Researcher: The target is a MarR family transcriptional regulator from Aequoribacter fuscus: MPMPRSTVNFVPSSLGFLLNDISRTFRRHFDVKMAEYGLTQAQWRALLIMATREGCTQRELSDALDVQPISIARLLDRMVKGGWVKREPCPNDRRAHRLYLTSQCDPILEVAKAASQEILGRAYQGISDAELAQLLATLERIKNNLDQTS

The starting binder is a 75-residue minibinder: SSKEVKKLLKKIRKEIKKGRRGEVDEEEDEKLVEEARKVLAKDPKYRELLEIAQFLTALVGPPLFTLYFILKNLE

Modelled complex:
């Protein structure tokens, strides 16, 4: 009796689709929360990158956002005009500026932290610590297998 | 403990500073992130901060920066 094709190895696309969908869903929930405070996706992504990478250049911000420099320049001009961001000249490159959030951003950064906790709480609802630990251990094993080239 | 977290923050700050000078060491970054996970997971007070950093990493990574952002204001 020939073996059923269902005994073939685990379908990798199932893991990849799920990982991608979880990541997209995290972003979508976060985007909905930030929109309640008047922020577009471009705005809150730029804000978070500048918050975590204090003094990054506009080029570094553009690369992290995976968008064209002209799109970022317009966004930054509005944020600087609004008092959210300040630019400081980079000593090593006259066309580059380092970007810093002003303290005007502090309340929205607290909202972002609270939104993160809320979304994670929803994602983990009904999942025991033991289940989550086992899931993470299995994912770590998968990553380690991928890191080996032979 | 609070002493372990302060020591961890010092290491993270130093590694970020090296990266700004172009001295990025991805292996050392991964070791620090794993050390941070172990240290912060021990105490419920810091576990919530770890979860926030992990979520933010999914949005804007990499994890060393999000850990620094979350921890730098504990003092």
């Amino acid at each position: 009796m020939p073996m059923p094709r269902s005994t073939v190895n685990f379908v990798p696309s199932s893991l990849g689709f799920l990982l991608n969908d979880i990541s997209r869903t995290f972003r979508r929930h976060f985007d909905v929360k930030m929109a309640e405070y008047g922020l577009t996706q471009a705005q809150w992504r730029a804000l978070l990158i500048m918050a975590t990478r204090e003094g990054c250049t506009q080029r570094e911000l553009s690369d992290a956002l995976d968008v064209q420099p002209i799109s970022i320049a317009r966004l930054l001009d509005r944020m600087v005009k609004g008092g959210w961001v300040k630019r400081e000249p980079c000593p090593n490159d006259r066309r580059a500026h380092r970007l810093y959030l002003t303290s005007q951003c502090d309340p929205i950064l607290e909202v972002a932290k609270a939104a993160s906790q809320e979304i994670l709480g929803r994602a983990y609802q009904g999942i025991s610590d033991a289940e989550l630990a086992q899931l993470l251990a299995t994912l770590e094993r998968i990553k380690n297998n991928l890191d080996q080239t032979s | 403990s609070s002493k372990e977290v302060k020591k961890l923050l010092k290491k993270i700050r130093k590694e970020i500073k090296k990266g700004r000078r172009g001295e990025v060491d991805e292996e050392e970054d991964e070791k620090l992130v794993e050390e941070a996970r172990k240290v912060l997971a021990k105490d419920p007070k810091y576990r919530e901060l770890l979860e926030i950093a992990q979520f933010l990493t999914a949005l804007v990574g990499p994890p060393l920066f999000t850990l620094y952002f979350i921890l730098k204001n504990l003092e």

How does it sit?

Modeller: Mainly through its third and fourth helices. The binder's Phe55 lies among the target's Phe26, Phe30, Ser116, Ile119 and Leu120, and the binder's Leu56, Leu59 and Val60 extend that nonpolar surface. On the fourth helix, Phe65 and Phe69 meet the area around the target's Thr52. Salt bridges link the binder's Arg47 and Lys72 to the target's Asp129 and Glu54, respectively. Every structure and binding outcome here comes from computation, not measurement.

Researcher: Does Glu51 to Trp make the binder less effective at binding?

Modeller: No, it is predicted to be about equally effective. In the third helix, the glutamate only grazes the target's Leu120, while tryptophan rests against the target's Tyr124 and Leu132. The added contact brings no clear gain, so the starting design remains the incumbent.

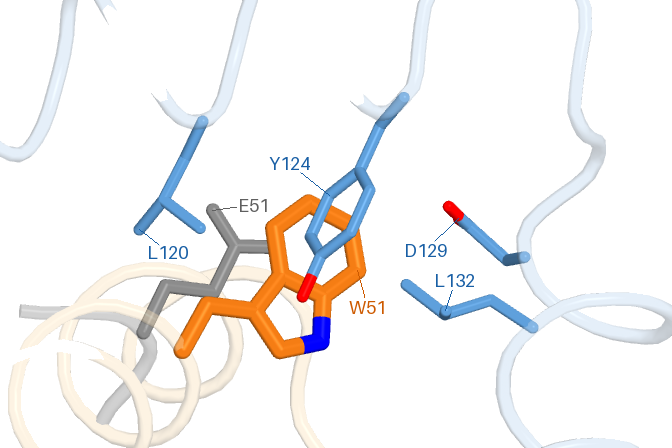
Glu51 to Trp, with the old side chain gray, the new one orange, and the target's Leu120, Tyr124, Asp129 and Leu132 blue. These views use one predicted model apiece and draw its polar contacts as dashes; the text follows the consensus of the predictions, so the two can differ.

Researcher: Explain what Ile52 to Phe does to binding.

Modeller: It leaves predicted binding essentially unchanged. This third-helix residue goes from touching the target's Lys113 and Gln117 to touching Ala112, Lys113 and Ser116. Meanwhile, the binder's Phe69 and Ile70 lose the target's Lys113, and Phe69 also loses Leu109. Gains and losses may cancel. Ile52 stays.

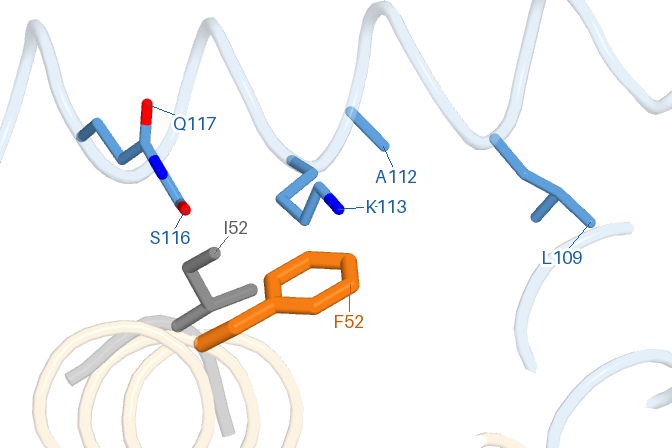
Ile52 to Phe, with the target's Ala112, Lys113, Ser116 and Gln117.

Researcher: Is binding stronger or weaker with Arg47 to Ile?

Modeller: Neither; it is computed to be about equal. The third helix gives up its salt bridge to the target's Asp129, and isoleucine finds no lasting partner. That bridge apparently adds little, as is common for charge pairs exposed to water. The incumbent stands.

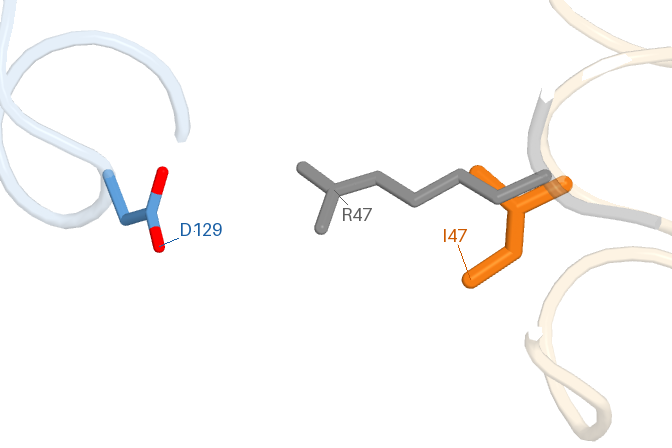
Arg47 to Ile, with the target's Asp129.

Researcher: Is complex formation favoured or disfavoured by Thr66 to Val?

Modeller: Neither, in the prediction. Replacing a hydroxyl with a methyl on the fourth helix turns a glancing touch on the target's Thr52 into closer contact, perhaps too small a change to matter. Thr66 stays.

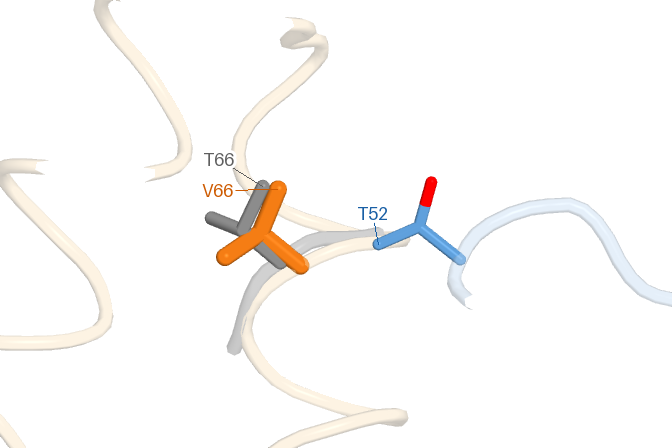
Thr66 to Val, with the target's Thr52.

Researcher: If we make Phe69 to Gly, do we lose affinity?

Modeller: Yes, predicted affinity falls. The ring lies against the target's Ala51, Thr52, Leu109 and Lys113, and without it the binder cannot be placed reliably. Glycine removes nonpolar surface and may also loosen the fourth helix. The mutation is dropped.

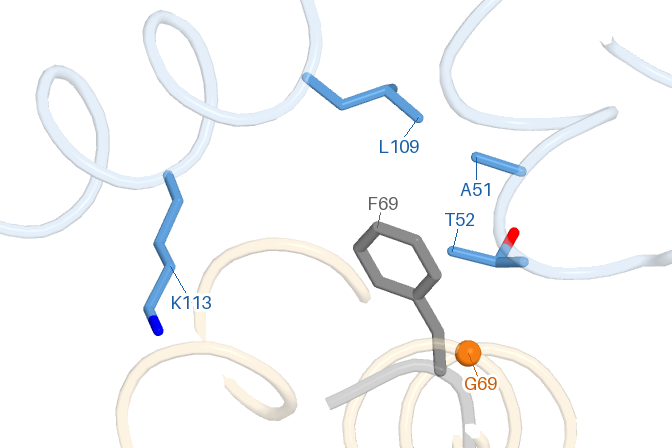
Phe69 to Gly, with the target's Ala51, Thr52, Leu109 and Lys113.

Researcher: Does Phe55 to Trp make the binder stickier?

Modeller: No, it is predicted to be less sticky. Phenylalanine occupies the pocket lined by the target's Phe26, Phe30, Ser116, Ile119 and Leu120, whereas tryptophan leaves the binding position uncertain. Its larger ring system may not fit. Phe55 stays.

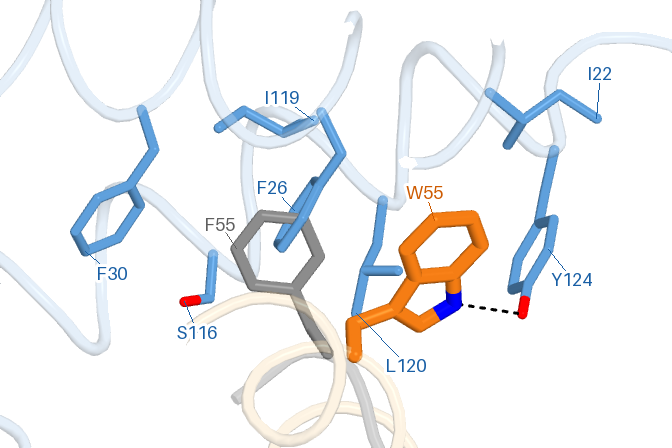
Phe55 to Trp, with the target's Phe26, Phe30, Ser116, Ile119 and Leu120.

Researcher: Does Lys72 to Arg render the binder less effective?

Modeller: No, it is modelled as about equally effective. Arginine preserves the fourth helix's salt bridge to the target's Glu54, lies against that residue, and adds a hydrogen bond to the backbone of the target's Ala51. Either positive side chain seems to serve, and Lys72 stays.

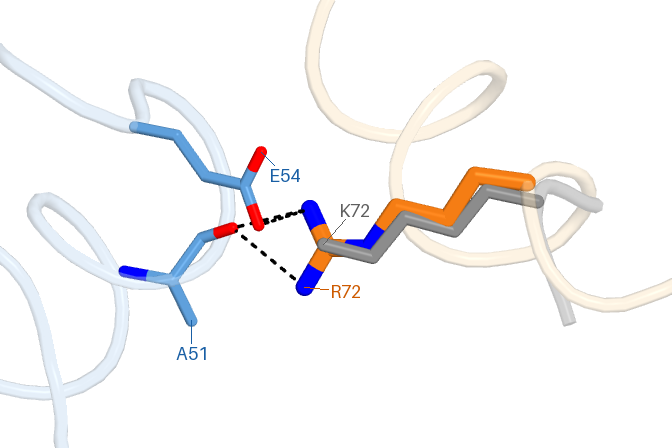
Lys72 to Arg, with the target's Ala51 and Glu54.

Researcher: What does Leu56 to Phe do to binding?

Modeller: Predicted binding hardly changes. Both side chains reach from the third helix to the target's Leu48, and the ring also meets Ala112, Lys113 and Ser116. There appears to be room for it, but no reward. The incumbent stands.

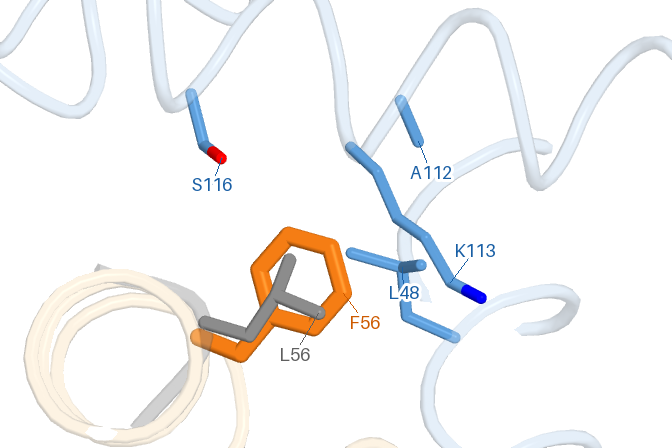
Leu56 to Phe, with the target's Leu48, Ala112, Lys113 and Ser116.

Researcher: Pick the word for the Phe65 to Trp variant's binding: stronger or weaker?

Modeller: Neither; the prediction is about equal. Tryptophan touches the target's Thr52 and Arg53, just as phenylalanine does. The binder's Arg20 is no longer close to the like-charged Arg98 of the target, without evident benefit. This variant is not carried forward.

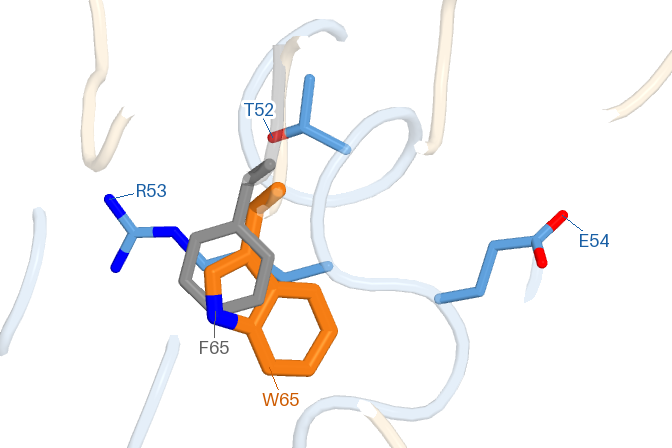
Phe65 to Trp, with the target's Thr52, Arg53 and Glu54.

Researcher: Does Phe55 to Gly favour or disfavour the complex?

Modeller: The complex is predicted to be strongly disfavoured. No side chain remains to fill the pocket around the target's Phe26, Ile119 and Leu120, and no dependable arrangement emerges. An empty pocket and a more flexible helix could both contribute. Phe55 stays.

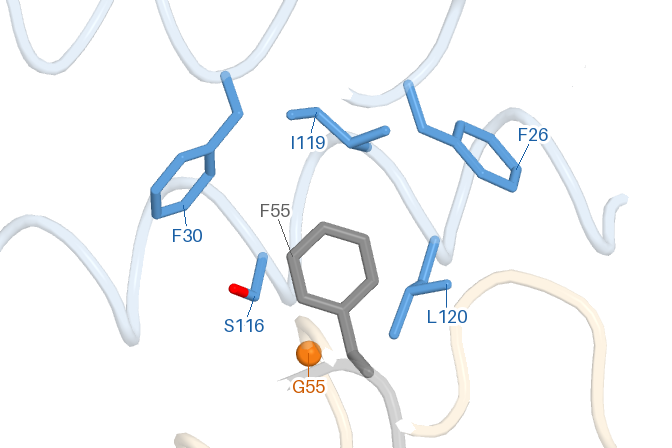
Phe55 to Gly, with the target's Phe26, Phe30, Ser116, Ile119 and Leu120.

Researcher: Do we lose affinity with Phe55 to Glu?

Modeller: Yes, computed affinity falls sharply, and the binder's placement is again uncertain. Burying a charge in this largely nonpolar pocket would be costly. Together with tryptophan and glycine, this suggests the site needs both the right size and a hydrophobic surface. The incumbent stands.

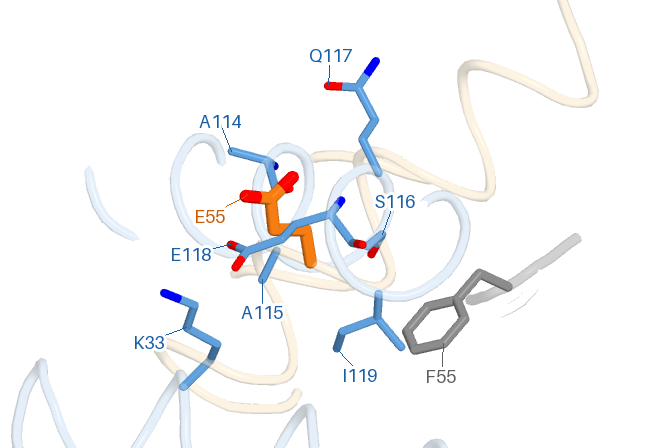
Phe55 to Glu, laid onto the earlier design's pose, with the target's Lys33, Ser116, Glu118 and Ile119.

Researcher: Is the binder stickier with Leu59 to Ile?

Modeller: Yes, it is predicted to be stickier. This third-helix residue keeps the target's Phe30 and Trp44 but releases Arg27, and the binder shifts. Its Leu56 takes over from Phe55 in touching the target's Phe30, its Val60 backbone hydrogen-bonds to the target's Arg45, and its Pro62 meets the target's Ile49. The binder's Arg20 loses its hydrogen bond to the backbone of the target's Glu54, but also moves away from the repelling Arg98. Isoleucine branches nearer the backbone, which may encourage this new seating. The variant becomes the incumbent.

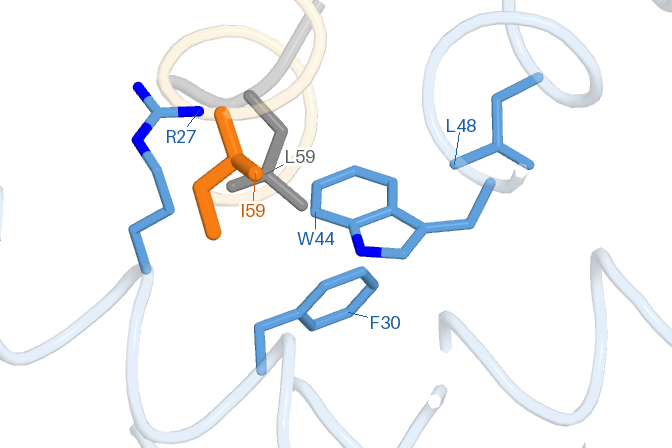
Leu59 to Ile, with the target's Arg27, Phe30, Trp44 and Leu48.

Researcher: Does Gly19 to Asn make the binder less effective?

Modeller: Yes, far less effective in the prediction. This first-helix glycine just brushes the target's Arg53, and with asparagine the binder has no trustworthy placement. So faint a contact does not explain the loss; the binder's local shape may depend on glycine. Gly19 stays.

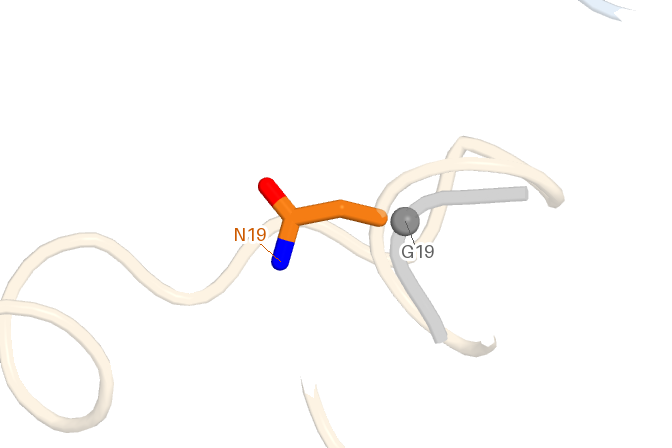
Gly19 to Asn, laid onto the earlier design's pose, with no target residue near enough to draw.

Researcher: Explain the effect of Leu71 to Ala.

Modeller: It enhances predicted binding. Neither side chain at this fourth-helix position makes consistent contact with the target, though a hydrogen bond appears between the backbone of the binder's Ile59 and the target's Arg45. The effect is presumably indirect, perhaps through how the binder's helices settle together. This variant, retaining Ile59, is the new incumbent.

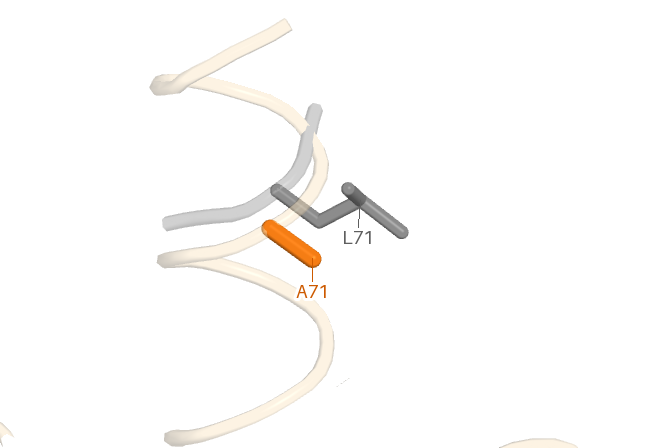
Leu71 to Ala, with no target residue near enough to draw.

Researcher: Stronger or weaker binding with Phe65 to Ile?

Modeller: Stronger, as modelled. In the incumbent, the ring now lies against the target's Leu48 and Leu109. Isoleucine keeps Leu48 and exchanges Leu109 for Ile49 and Thr52, while the binder's Val60 gains the target's Trp44. Binding is predicted to improve even though the binder's Ile59 loses its hydrogen bond to the target's Arg45 and its Phe69 leaves the target's Lys113. A compact, branched side chain may nest better here than a ring, given that tryptophan offered nothing in the starting design. Ile65 joins Ile59 and Ala71 in the incumbent.

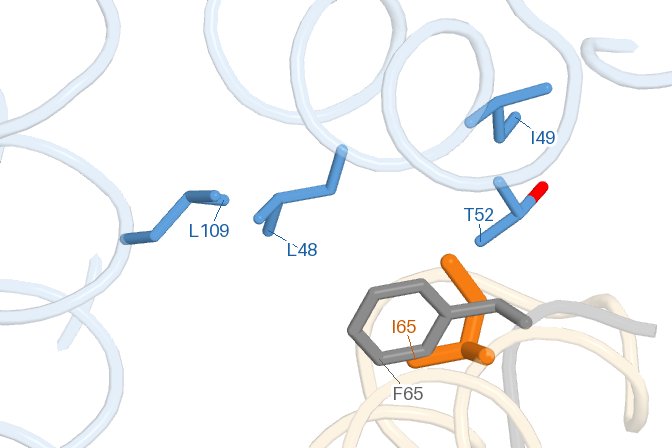
Phe65 to Ile, with the target's Leu48, Ile49, Thr52 and Leu109.

Researcher: Is complex formation favoured or disfavoured by Phe69 to Asp?

Modeller: Heavily disfavoured, by the prediction. The ring now rests on the target's Leu48, whereas aspartate only skims the target's Lys113, forming no salt bridge. The binder's Glu48 also stops lying against the target's Gln117. As with glycine, losing nonpolar bulk is the likely cost. Phe69 stays.

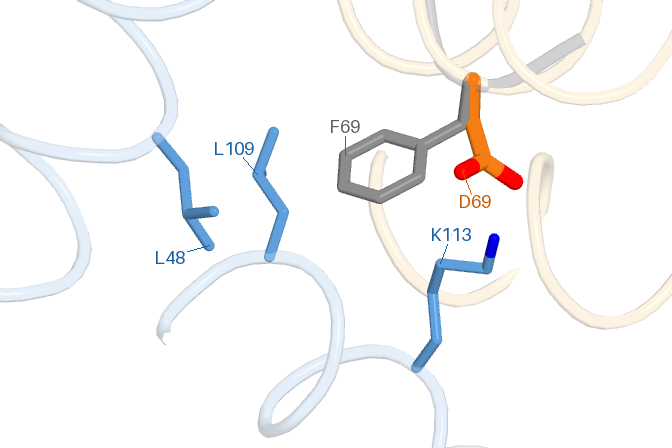
Phe69 to Asp, with the target's Leu48, Leu109 and Lys113.

Researcher: If we make Leu64 to Ala, do we lose affinity?

Modeller: No, predicted affinity is about the same. On the fourth helix, leucine touches the target's Thr52 and Arg53, and alanine keeps only Thr52. The extra reach seems dispensable, but the incumbent stands.

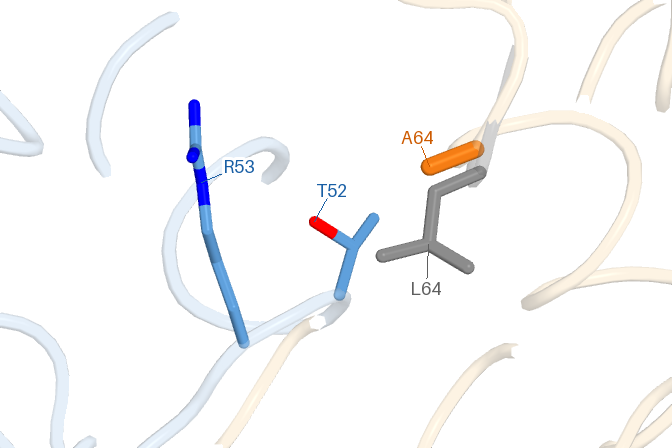
Leu64 to Ala, with the target's Thr52 and Arg53.

Researcher: Does Gly22 to Ala make the binder stickier?

Modeller: No, it is expected to be less sticky. This loop glycine lightly touches the target's Arg53 and Glu60. Alanine presses against Glu60, and the binder's Arg20 loses contact with the target's Arg53. Even a methyl group may disturb the loop's fit. Gly22 stays.

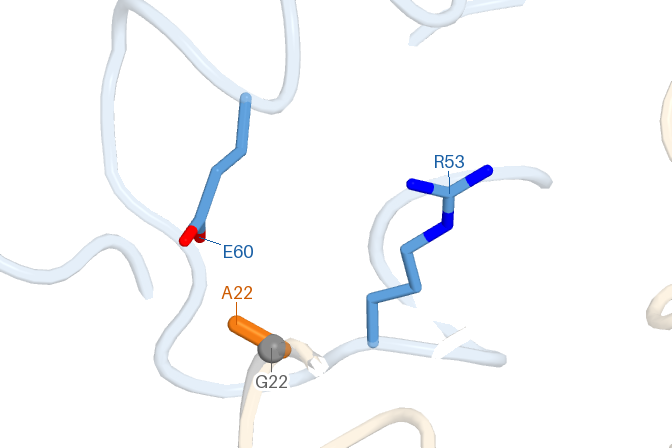
Gly22 to Ala, with the target's Arg53 and Glu60.

Researcher: Does Gly19 to Tyr render the binder less effective?

Modeller: Yes, predicted binding is weaker. Tyrosine makes fuller contact with the target's Arg53 than glycine does, but the binder's Val24 loses that arginine and its Ile65 loses the target's Thr52. Since the smaller asparagine also fares badly, the trouble may be giving up glycine rather than bulk alone. The mutation is dropped.

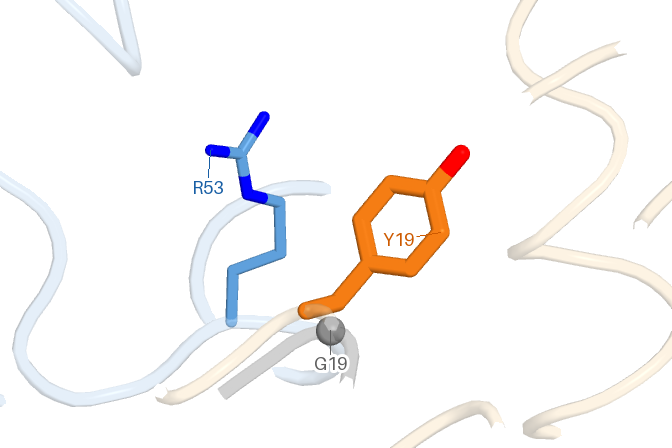
Gly19 to Tyr, with the target's Arg53.

Researcher: Which design comes out best, and what does this target want?

Modeller: The best combines Leu59 to Ile, Leu71 to Ala and Phe65 to Ile. It is predicted to bind far better than the start, with a confidently modelled interface: SSKEVKKLLKKIRKEIKKGRRGEVDEEEDEKLVEEARKVLAKDPKYRELLEIAQFLTAIVGPPLITLYFIAKNLE

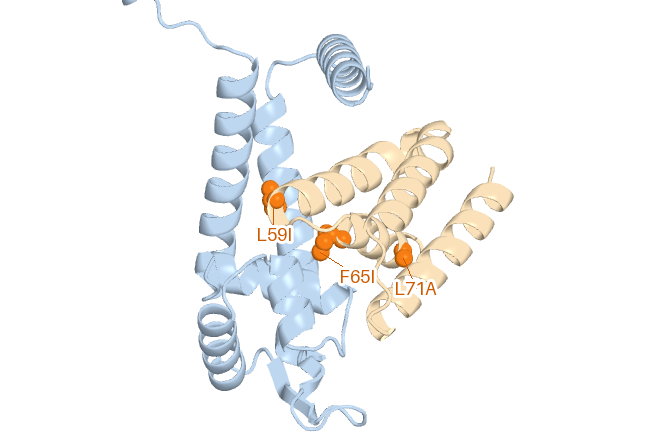
The final complex, with the target pale blue, the binder pale orange, and the side chains that differ from the start as orange spheres.

The predictions favour a closely fitted nonpolar surface on the binder's third and fourth helices. Position 55 wants phenylalanine, set among the target's Phe26, Ser116, Ile119 and Leu120. Position 69 also suits phenylalanine, against the target's Leu48. Isoleucine is favoured at 59, beside the target's Phe26, Arg27, Phe30 and Trp44, and at 65, beside the target's Leu48, Ile49 and Thr52. The binder's Val60 supports this patch and hydrogen-bonds through its backbone to the target's Arg45. Away from the interface, alanine is preferred to leucine at 71.

The predictions argue against glycine or an acidic residue at 55 or 69, tryptophan at 55, and replacing the binder's Gly19 or Gly22 near the target's Arg53. Larger aromatic side chains at 51, 52 and 56 bring no computed gain in the starting design, so fit appears to matter more than added contact.